# Nanobody mutations at the interface with NAD(P)H-dependent oxidoreductase subunit E

The target was NAD(P)H-dependent oxidoreductase subunit E from an Erysipelotrichaceae bacterium.

Target sequence: MNDEERSLLIKLITSYEDDFLGVDQTSLLACLKDIQATFGLIPEEALSLMSTQLKTSPAILRGLILRSPSLRTETKVHTITLCNGERCSNRGSEAFIRSVEKALGISVGSKTKDGRFELKTQRCLHRCEFGINVNIDASEHTQMTLEKLLSELKKI

Starting nanobody, numbered sequentially along the chain: EVQLQESGGGLVQAGGSLRLSCAASGSISGVEYMGWYRQAPGKQREVVAVIESDGTPYYVDSVKGRFTISRDNAKNTVYLQMNSLKPEDTAVYYCNVLYRTIKLTEEWGKGTLVTVSS

The two are predicted to dock like this:
């Protein structure tokens, strides 16, 4: 976000300071909607700026966005790459892929509803002899289980 | 996957006190915040107080100075101490939890009725 965009964002949030003296959800939601109308989405900087300027909880803002399907945040998409080659299939990769799809609620080739994760497959991750292999972005992981994968995703 | 159980509601005279509790059970790791909302008849559900994972509390202005939110992380329990209760505080009080497993998830309790008589 450049300096002109940041200044506009601060000015917009400032216009809500008189109408908001705490955790009034109506005013917070109106502010979030105005930000999205101006920028096309809700920039990550907006959450920290609103928290500071309007003296509110970041978690309240995240809850409002979660409950408001029309609002979109700036979210980095993390790519989870699952091995689907024949060598990996002999080690149970197909069943693993299905369990990951079920846990994330999406199919390979899709993103989670919150836009944080996407699933891809790749025929060879060059580690087939080390069990089930997964890349999370550039991070290489071997001997993966569903439980271990979900634990790693919670860290990011 | 997370279940919430509220307790502590009831009938109290104006000026009195009540203490609400909400225990979270199930797969509880990653709780980001716990809080209390309320819904009076004919009104929308509104936030009353929330407490962040680091213990930082936030209150709506109408309860500031009268209500205190706290949490016991070992028990995954949030409390709302309500003092100097007014008839305007009459509502169903709902426990709310935001937690993250692989995605941000919100859970609500069933609610506990607080009635403040004049």
């Amino acid at each position: 976000m450049n300096d002109e965009e940041r200044s506009l964002l601060i000015k917009l949030i400032t216009s809500y300071e008189d109408d908001f003296l705490g955790v009034d959800q109506t005013s917070l939601l109106a502010c979030l909607k105005d930000i999205q109308a101006t920028f096309g989405l809700i920039p990550e900087e907006a959450l920290s700026l609103m928290s500071t300027q309007l003296k509110t909880s970041p978690a309240i803002l995240r809850g409002l966005i979660l409950r408001s399907p029309s609002l979109r945040t700036e979210t980095k998409v993390h790519t989870i790459t699952l091995c689907n080659g024949e060598r990996c299939s002999n080690r149970g990769s197909e069943a693993f892929i299905r369990s990951v799809e079920k846990a994330l609620g999406i199919s390979v080739g899709s993103k989670t509803k919150d836009g944080r994760f996407e699933l891809k497959t790749q025929r060879c991750l060059h580690r087939c002899e080390f069990g089930i292999n997964v890349n999370i972005d550039a991070s290489e992981h071997t001997q993966m289980t569903l439980e271990k994968l979900l634990s790693e995703l919670k860290k990011i | 996957e997370v279940q919430l159980q509220e307790s502590g509601g009831g009938l109290v005279q104006a000026g009195g006190s009540l203490r609400l509790s909400c225990a979270a059970s199930g797969s509880i790791s990653g709780v980001e915040y716990m809080g209390w909302y309320r819904q009076a008849p004919g009104k929308q559900r509104e936030v009353v107080a929330v407490i962040e994972s680091d213990g930082t509390p936030y209150y709506v202005d109408s309860v500031k100075g009268r209500f205190t939110i706290s949490r016991d992380n070992a028990k995954n329990t949030v409390y709302l101490q309500m003092n100097s209760l007014k008839p305007e505080d009459t509502a169903v009080y709902y426990c709310n939890v935001l937690y993250r497993t692989i995605k941000l998830t919100e859970e609500w309790g069933k609610g506990t009725l607080v009635t403040v008589s004049s």

All structures and binding outcomes here were computational predictions, and none was measured.

## The CDR1 and CDR2 contacts

The first variant put threonine in place of Val50 and leucine in place of Tyr58, both in the binder's CDR2. It was predicted to bind worse than the starting design, which remained the reference. Val50 had rested against target Ile60, while Tyr58 lay along the target loop of Lys55, Thr56 and Ser57. The variant could not be placed reliably on the target, so its contacts were unknown. Either a hydroxyl beside the isoleucine or the loss of the broad aromatic ring could have been responsible.

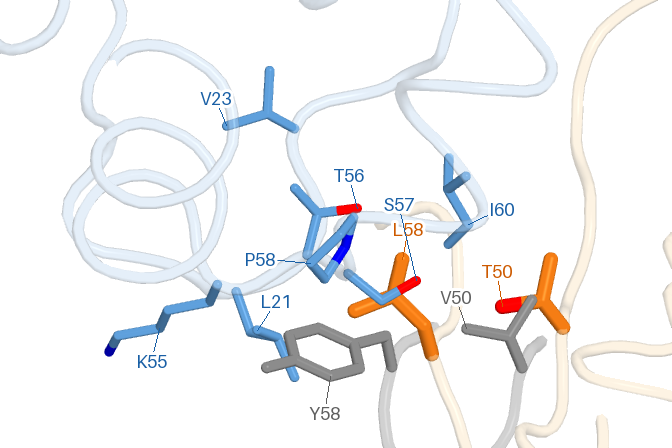
Threonine in place of Val50 and leucine in place of Tyr58 near target Lys55, Thr56, Ser57 and Ile60, with old side chains gray, new ones orange and target residues blue. Throughout, dashed lines are the polar contacts of just the one model drawn; the description keeps to bonds found in a majority of the models.

Glutamine in place of Val50, tried alone, underperformed in silico. It exchanged the compact hydrocarbon touching target Ile60 for a longer, polar amide. No dependable model of the complex emerged, but in this background glutamine may have given up a hydrophobic contact with too little in return.

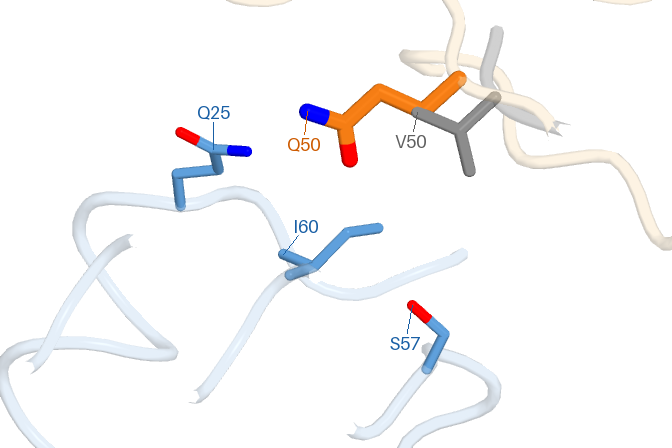
Glutamine in place of Val50, with target Gln25, Ser57 and Ile60.

Threonine in place of Ser29 in CDR1, together with asparagine in place of Thr101 in CDR3, left predicted binding about the same, and neither was kept. Ser29 had made a hydrogen bond to target Lys154, whereas Thr29 only grazed it. Binder position 101 brushed the same lysine before and after. That hydrogen bond seemed to be worth little, as is common where water can replace either partner.

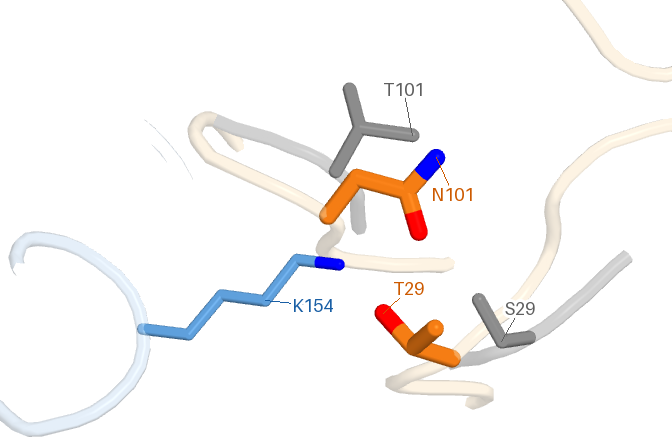
Threonine in place of Ser29 and asparagine in place of Thr101, beside target Lys154.

With leucine in place of Tyr33 in CDR1, predicted affinity fell. The tyrosine had sat against Ala59 on a target helix, and the leucine variant had no trustworthy bound position. Leucine is hydrophobic too, so the result suggested a need for tyrosine's reach, flat ring or hydroxyl.

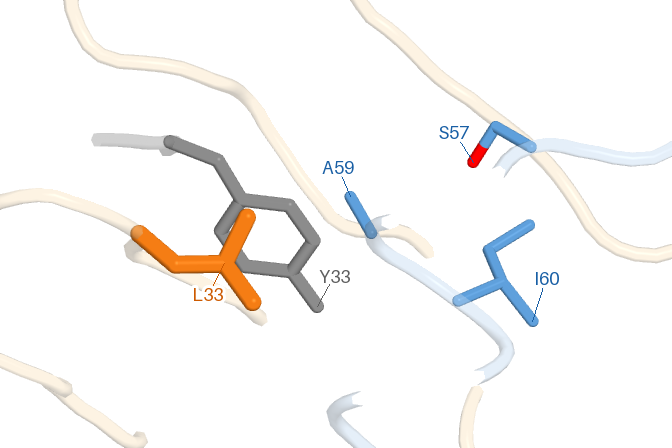
Leucine in place of Tyr33, with target Ser57, Ala59 and Ile60.

## CDR3 against the helices, CDR2 against the loops

The next variant carried tyrosine in place of both Ile102 and Glu106 in CDR3, and the pair was predicted to weaken binding. Ile102 had nestled among target Leu104, Leu150 and Leu153, and Glu106 had formed a salt bridge with target Arg67. The new arrangement was too uncertain to read. A ring might have crowded the leucine cluster, and tyrosine could not supply the glutamate's charge, but the two effects were not separated.

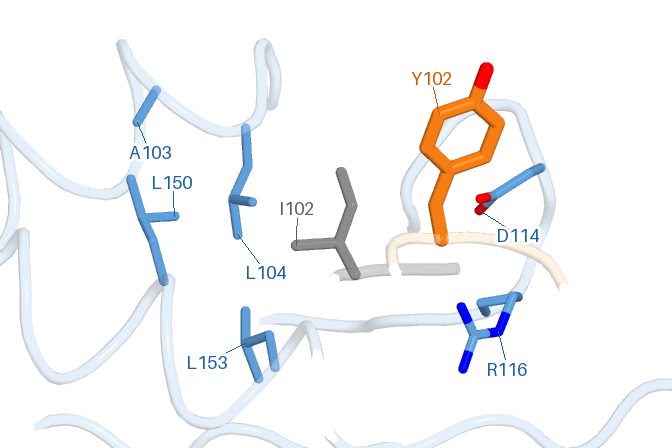
Tyrosine in place of Ile102, near target Leu104, Leu150 and Leu153.

Asparagine in place of Tyr58 lowered predicted affinity. The ring had covered target Lys55, Thr56 and Ser57, and without it the nanobody found no convincing placement. Although that loop was polar, a small amide apparently could not stand in for a large flat surface lying along it.

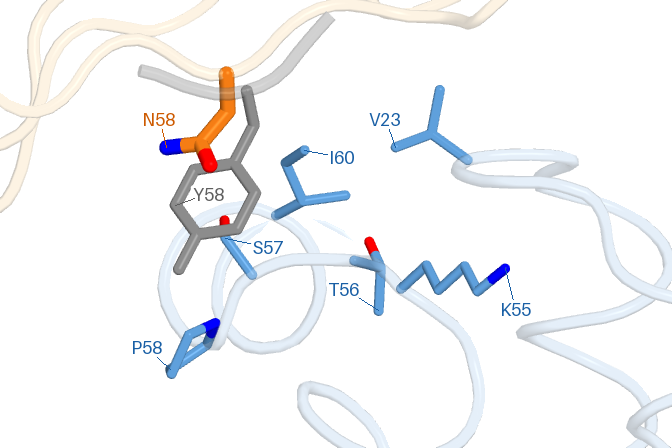
Asparagine in place of Tyr58, with target Val23, Lys55, Thr56 and Ser57.

A CDR3 variant with phenylalanine in place of Leu98 and asparagine in place of Arg100 underperformed the reference in silico. Leu98 had touched target Ala59, while Arg100 sat close to the like charges of target Arg62 and Arg116. Removing that repulsion might have been expected to help. The phenyl ring may have been too bulky against the helix, though without a reliable structure or a separate test here, neither mutation could be blamed.

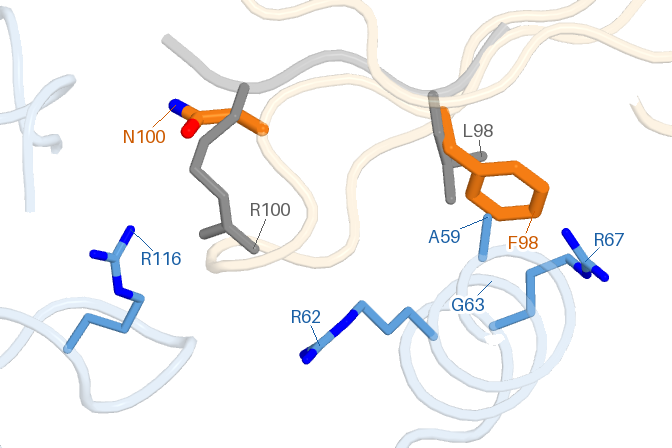
Phenylalanine in place of Leu98 and asparagine in place of Arg100, overlaid on the earlier design's pose near target Ala59, Arg62, Gly63 and Arg116.

Aspartate in place of Glu106 was predicted to strengthen binding, and this variant became the reference. The acid, now one methylene shorter, kept the salt bridge to target Arg67 and shifted its packing from that arginine to target Leu66. Elsewhere, binder Tyr33 gained a hydrogen bond to target Arg67, binder Leu98 met target Gly63, and binder Leu104 reached target Leu66. The shorter side chain plausibly let the nanobody settle closer to the helix with its charge pair intact.

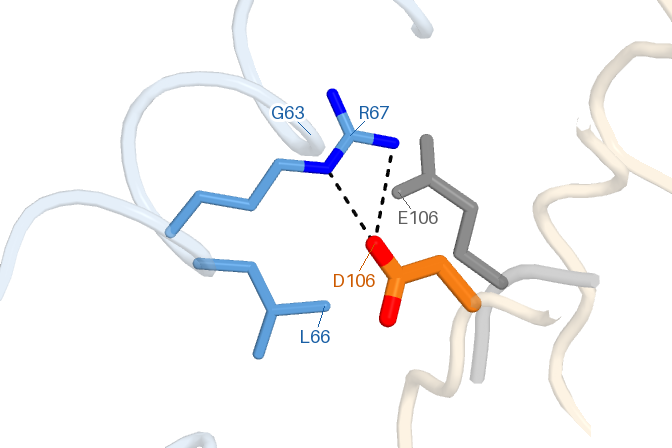
Aspartate in place of Glu106, with target Gly63, Leu66 and Arg67.

On the Asp106 reference, serine in place of Tyr58 plus lysine in place of Tyr59 made predicted affinity fall sharply. Tyr58 had been lying against target Val23, Thr56 and Ser57, whereas its CDR2 neighbor Tyr59 only skimmed target Gly22 and Val23. The variant's contacts could not be assigned. Losing the ring at position 58 was the likelier cause, given the asparagine result, although the added lysine could have contributed.

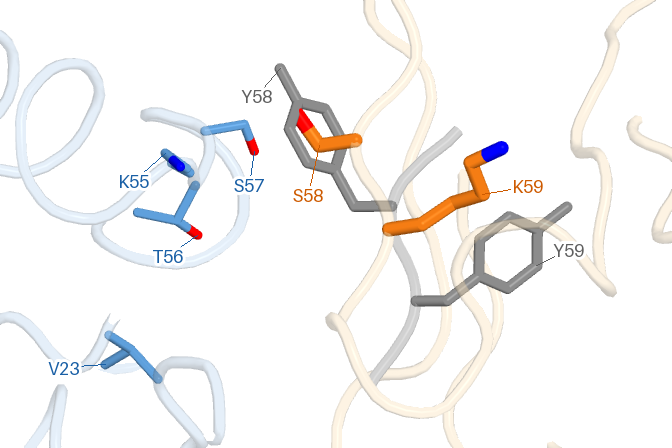
Serine in place of Tyr58 and lysine in place of Tyr59, near target Val23, Thr56 and Ser57.

Glutamine in place of Val50 was then tried on the Asp106 reference, where it was predicted to bind far worse. Valine had still been in contact with target Ile60, and again the glutamine variant yielded no credible complex. Aspartate at position 106 was evidently not enough to make this polar exchange tolerable.

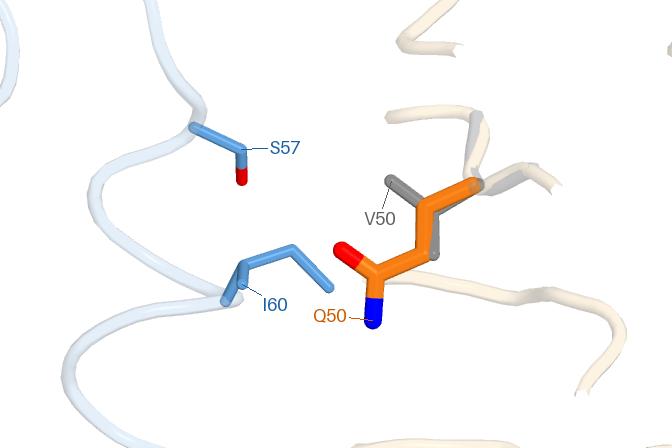
Glutamine in place of Val50, overlaid on the earlier design's pose beside target Ser57 and Ile60.

Methionine in place of Leu98, combined with valine in place of Ile102, was predicted to weaken binding greatly. Leu98 had fitted against target Gly63. Ile102 had contacted target Leu104, Phe117, Leu150 and Leu153, with its backbone hydrogen-bonded to target Arg116. How the variant would sit was unresolved. Both mutations preserved hydrophobicity, which pointed to shape: valine might have underfilled the cluster, or flexible methionine might have fitted the helix less snugly.

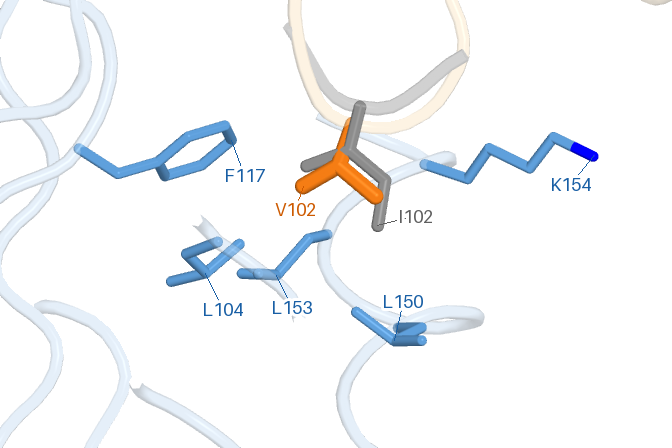
Valine in place of Ile102, among target Leu104, Phe117, Leu150 and Leu153.

Arginine in place of Tyr58 underperformed by a wide margin in silico. No reliable geometry showed what replaced the ring's contacts with target Val23, Thr56 and Ser57. Arginine had ample length, but it lacked the rigid aromatic face and may also have brought positive charge too near target Lys55.

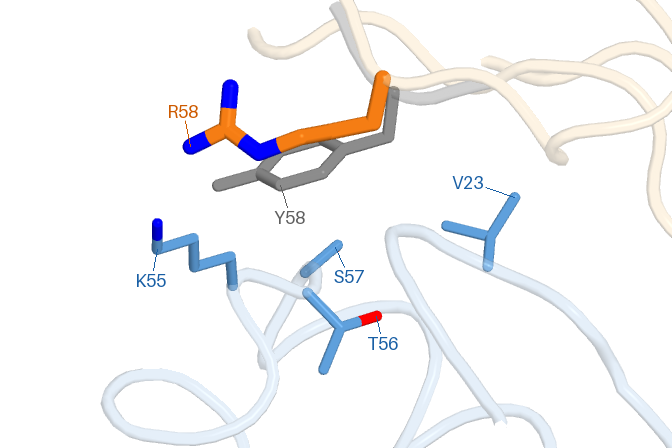
Arginine in place of Tyr58, overlaid on the earlier design's pose with target Val23, Lys55, Thr56 and Ser57.

## The CDR3 loop and binder position 50

Glutamine in place of Arg100 was predicted to weaken binding. The arginine had been near target Arg62 and Arg116, and the neutral glutamine made only a faint contact with Arg116. Meanwhile, binder Ile102 lost its contact with target Leu153, and binder Leu104 came away from target Leu66. Arg100 may therefore have helped hold CDR3 in a shape that was worth more than relief from the charge repulsion.

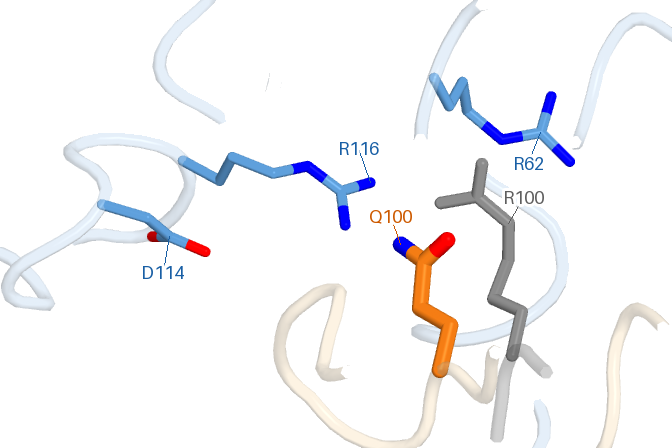
Glutamine in place of Arg100, with target Arg62, Asp114 and Arg116.

Glutamine in place of Val50 was next paired with valine in place of Lys103. Predicted affinity rose greatly, and both mutations joined Asp106 in the reference. Lys103 had hardly reached target Leu104 and Asp114, but Val103 packed against both, as well as target Thr112 and Phe117. Gln50 traded valine's firm contact with target Ile60 for glancing ones with Val23, Gln25 and Ile60. In the binder framework, Tyr37 gained a hydrogen bond to target Gln25 and Val47 packed against the same residue, while binder Tyr58 picked up target Ile60.

It was tempting to credit Val103, whose branched hydrocarbon suited the target's leucine and phenylalanine, since glutamine alone had twice underperformed. However, Val103 was never tested alone. Gln50 might have been a tolerated cost, or it might have helped once CDR3 was seated differently.

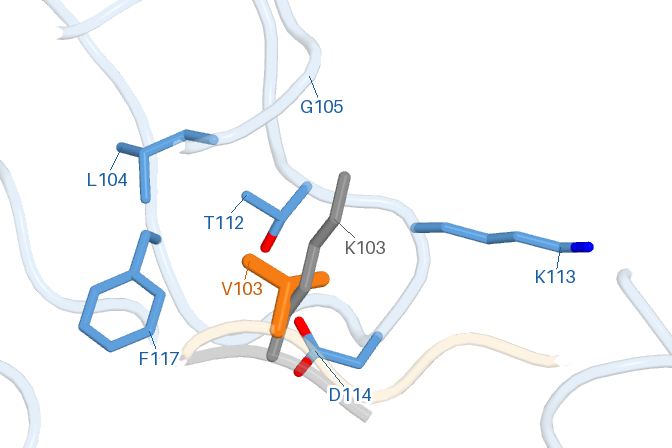
Valine in place of Lys103, with target Leu104, Thr112, Asp114 and Phe117.

With alanine in place of Asp106, the nanobody was predicted to bind far worse than the new reference. There the aspartate had formed salt bridges with target Arg67 and Lys113 and packed against target Leu66 and Arg67. The variant gave no well-defined complex, but a methyl group could have paired with neither charge, which supported an anchoring role for the acid.

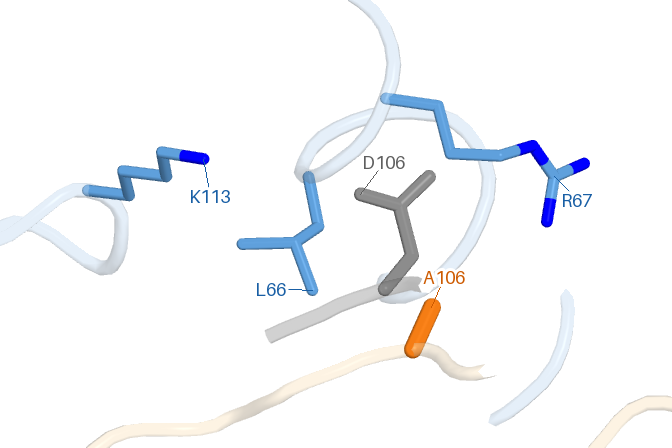
Alanine in place of Asp106, with target Leu66, Arg67 and Lys113.

Methionine in place of the binder's Leu104 caused a large fall in predicted affinity. It kept the packing against target Arg62 and Asp114 and the backbone hydrogen bond to Asp114, but lost target Leu66. Binder Tyr33 also stopped packing against target Ile60, as did binder Asp106 against target Arg67, and the hydrogen bond from binder Tyr37 to target Gln25 disappeared. Leucine's branched end may have set how the whole nanobody rested on the helix.

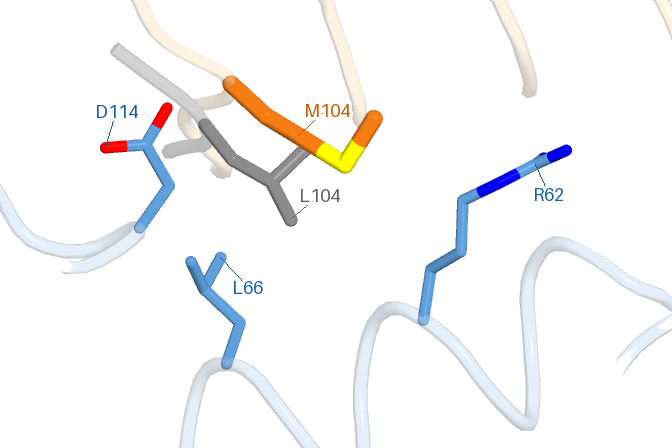
Methionine in place of binder Leu104, with target Arg62, Leu66 and Asp114.

Valine in place of Gln50, along with glycine in place of Val103, underperformed in silico. Val50 recovered its contact with target Ile60, while Gly103 merely brushed target Asp114 and left target Leu104, Thr112 and Phe117 without the valine's packing. Binder Glu52 and Leu98 gained contacts with target Ala59, including a hydrogen bond from Glu52 to its backbone. However, binder Tyr37 and Val47 let go of target Gln25, and binder Tyr58 left target Ile60. This was consistent with a useful side chain at position 103, though both positions had again changed together.

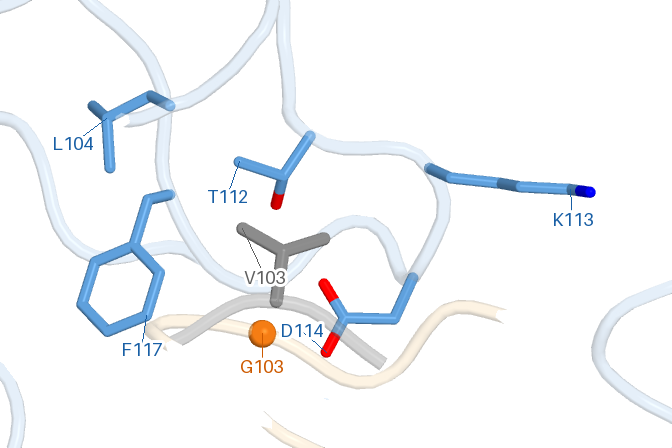
Glycine in place of Val103, with target Leu104, Thr112, Asp114 and Phe117.

Tyrosine in place of Leu98 was predicted to weaken binding severely. Leucine had lain against target Gly63, where the absence of a side chain allowed a close approach to the helix. The variant's placement was too doubtful to interpret, but a rigid ring probably fitted that spot poorly, in keeping with the earlier variant containing phenylalanine.

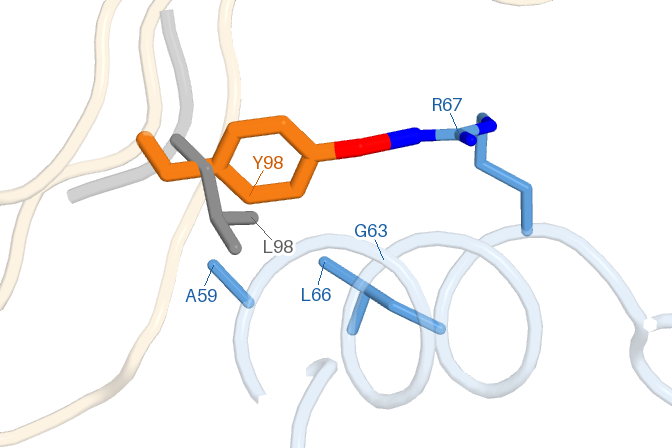
Tyrosine in place of Leu98, with target Ala59, Gly63, Leu66 and Arg67.

## The whole interface

The best design overall carried glutamine in place of Val50, valine in place of Lys103 and aspartate in place of Glu106. It was predicted to bind far better than the starting nanobody, with moderate confidence in the modelled interface.

Final sequence: EVQLQESGGGLVQAGGSLRLSCAASGSISGVEYMGWYRQAPGKQREVVAQIESDGTPYYVDSVKGRFTISRDNAKNTVYLQMNSLKPEDTAVYYCNVLYRTIVLTDEWGKGTLVTVSS

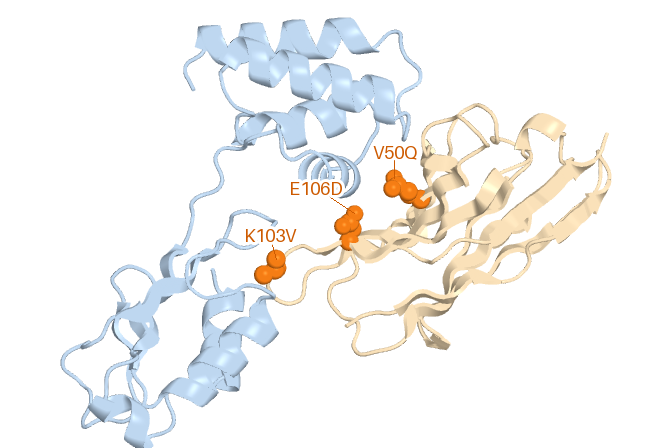
The whole final complex, with the target pale blue, the binder pale orange and the mutated side chains Gln50, Val103 and Asp106 as orange spheres.

The predictions favored a CDR3 with branched hydrophobic side chains and a short acid. Binder Ile102 and Val103 covered the patch around target Leu104, Phe117, Leu150 and Leu153. Leucines at binder positions 98 and 104 fitted the target helix at Arg62, Gly63 and Leu66, and aspartate at 106 paired with target Arg67 and Lys113. Outside CDR3, they favored tyrosine at binder position 33, against target Ala59, Ile60 and Arg67, and at 58, against target Val23, Thr56 and Ile60. Glutamine at binder position 50 was favored only in the company of Val103.

Among single mutations in the binder, the predictions argued against giving up the ring at 33 or 58, adding one at 98, using methionine at 104 or removing the acid at 106. They also favored keeping Arg100, despite the positive charge beside it on the target.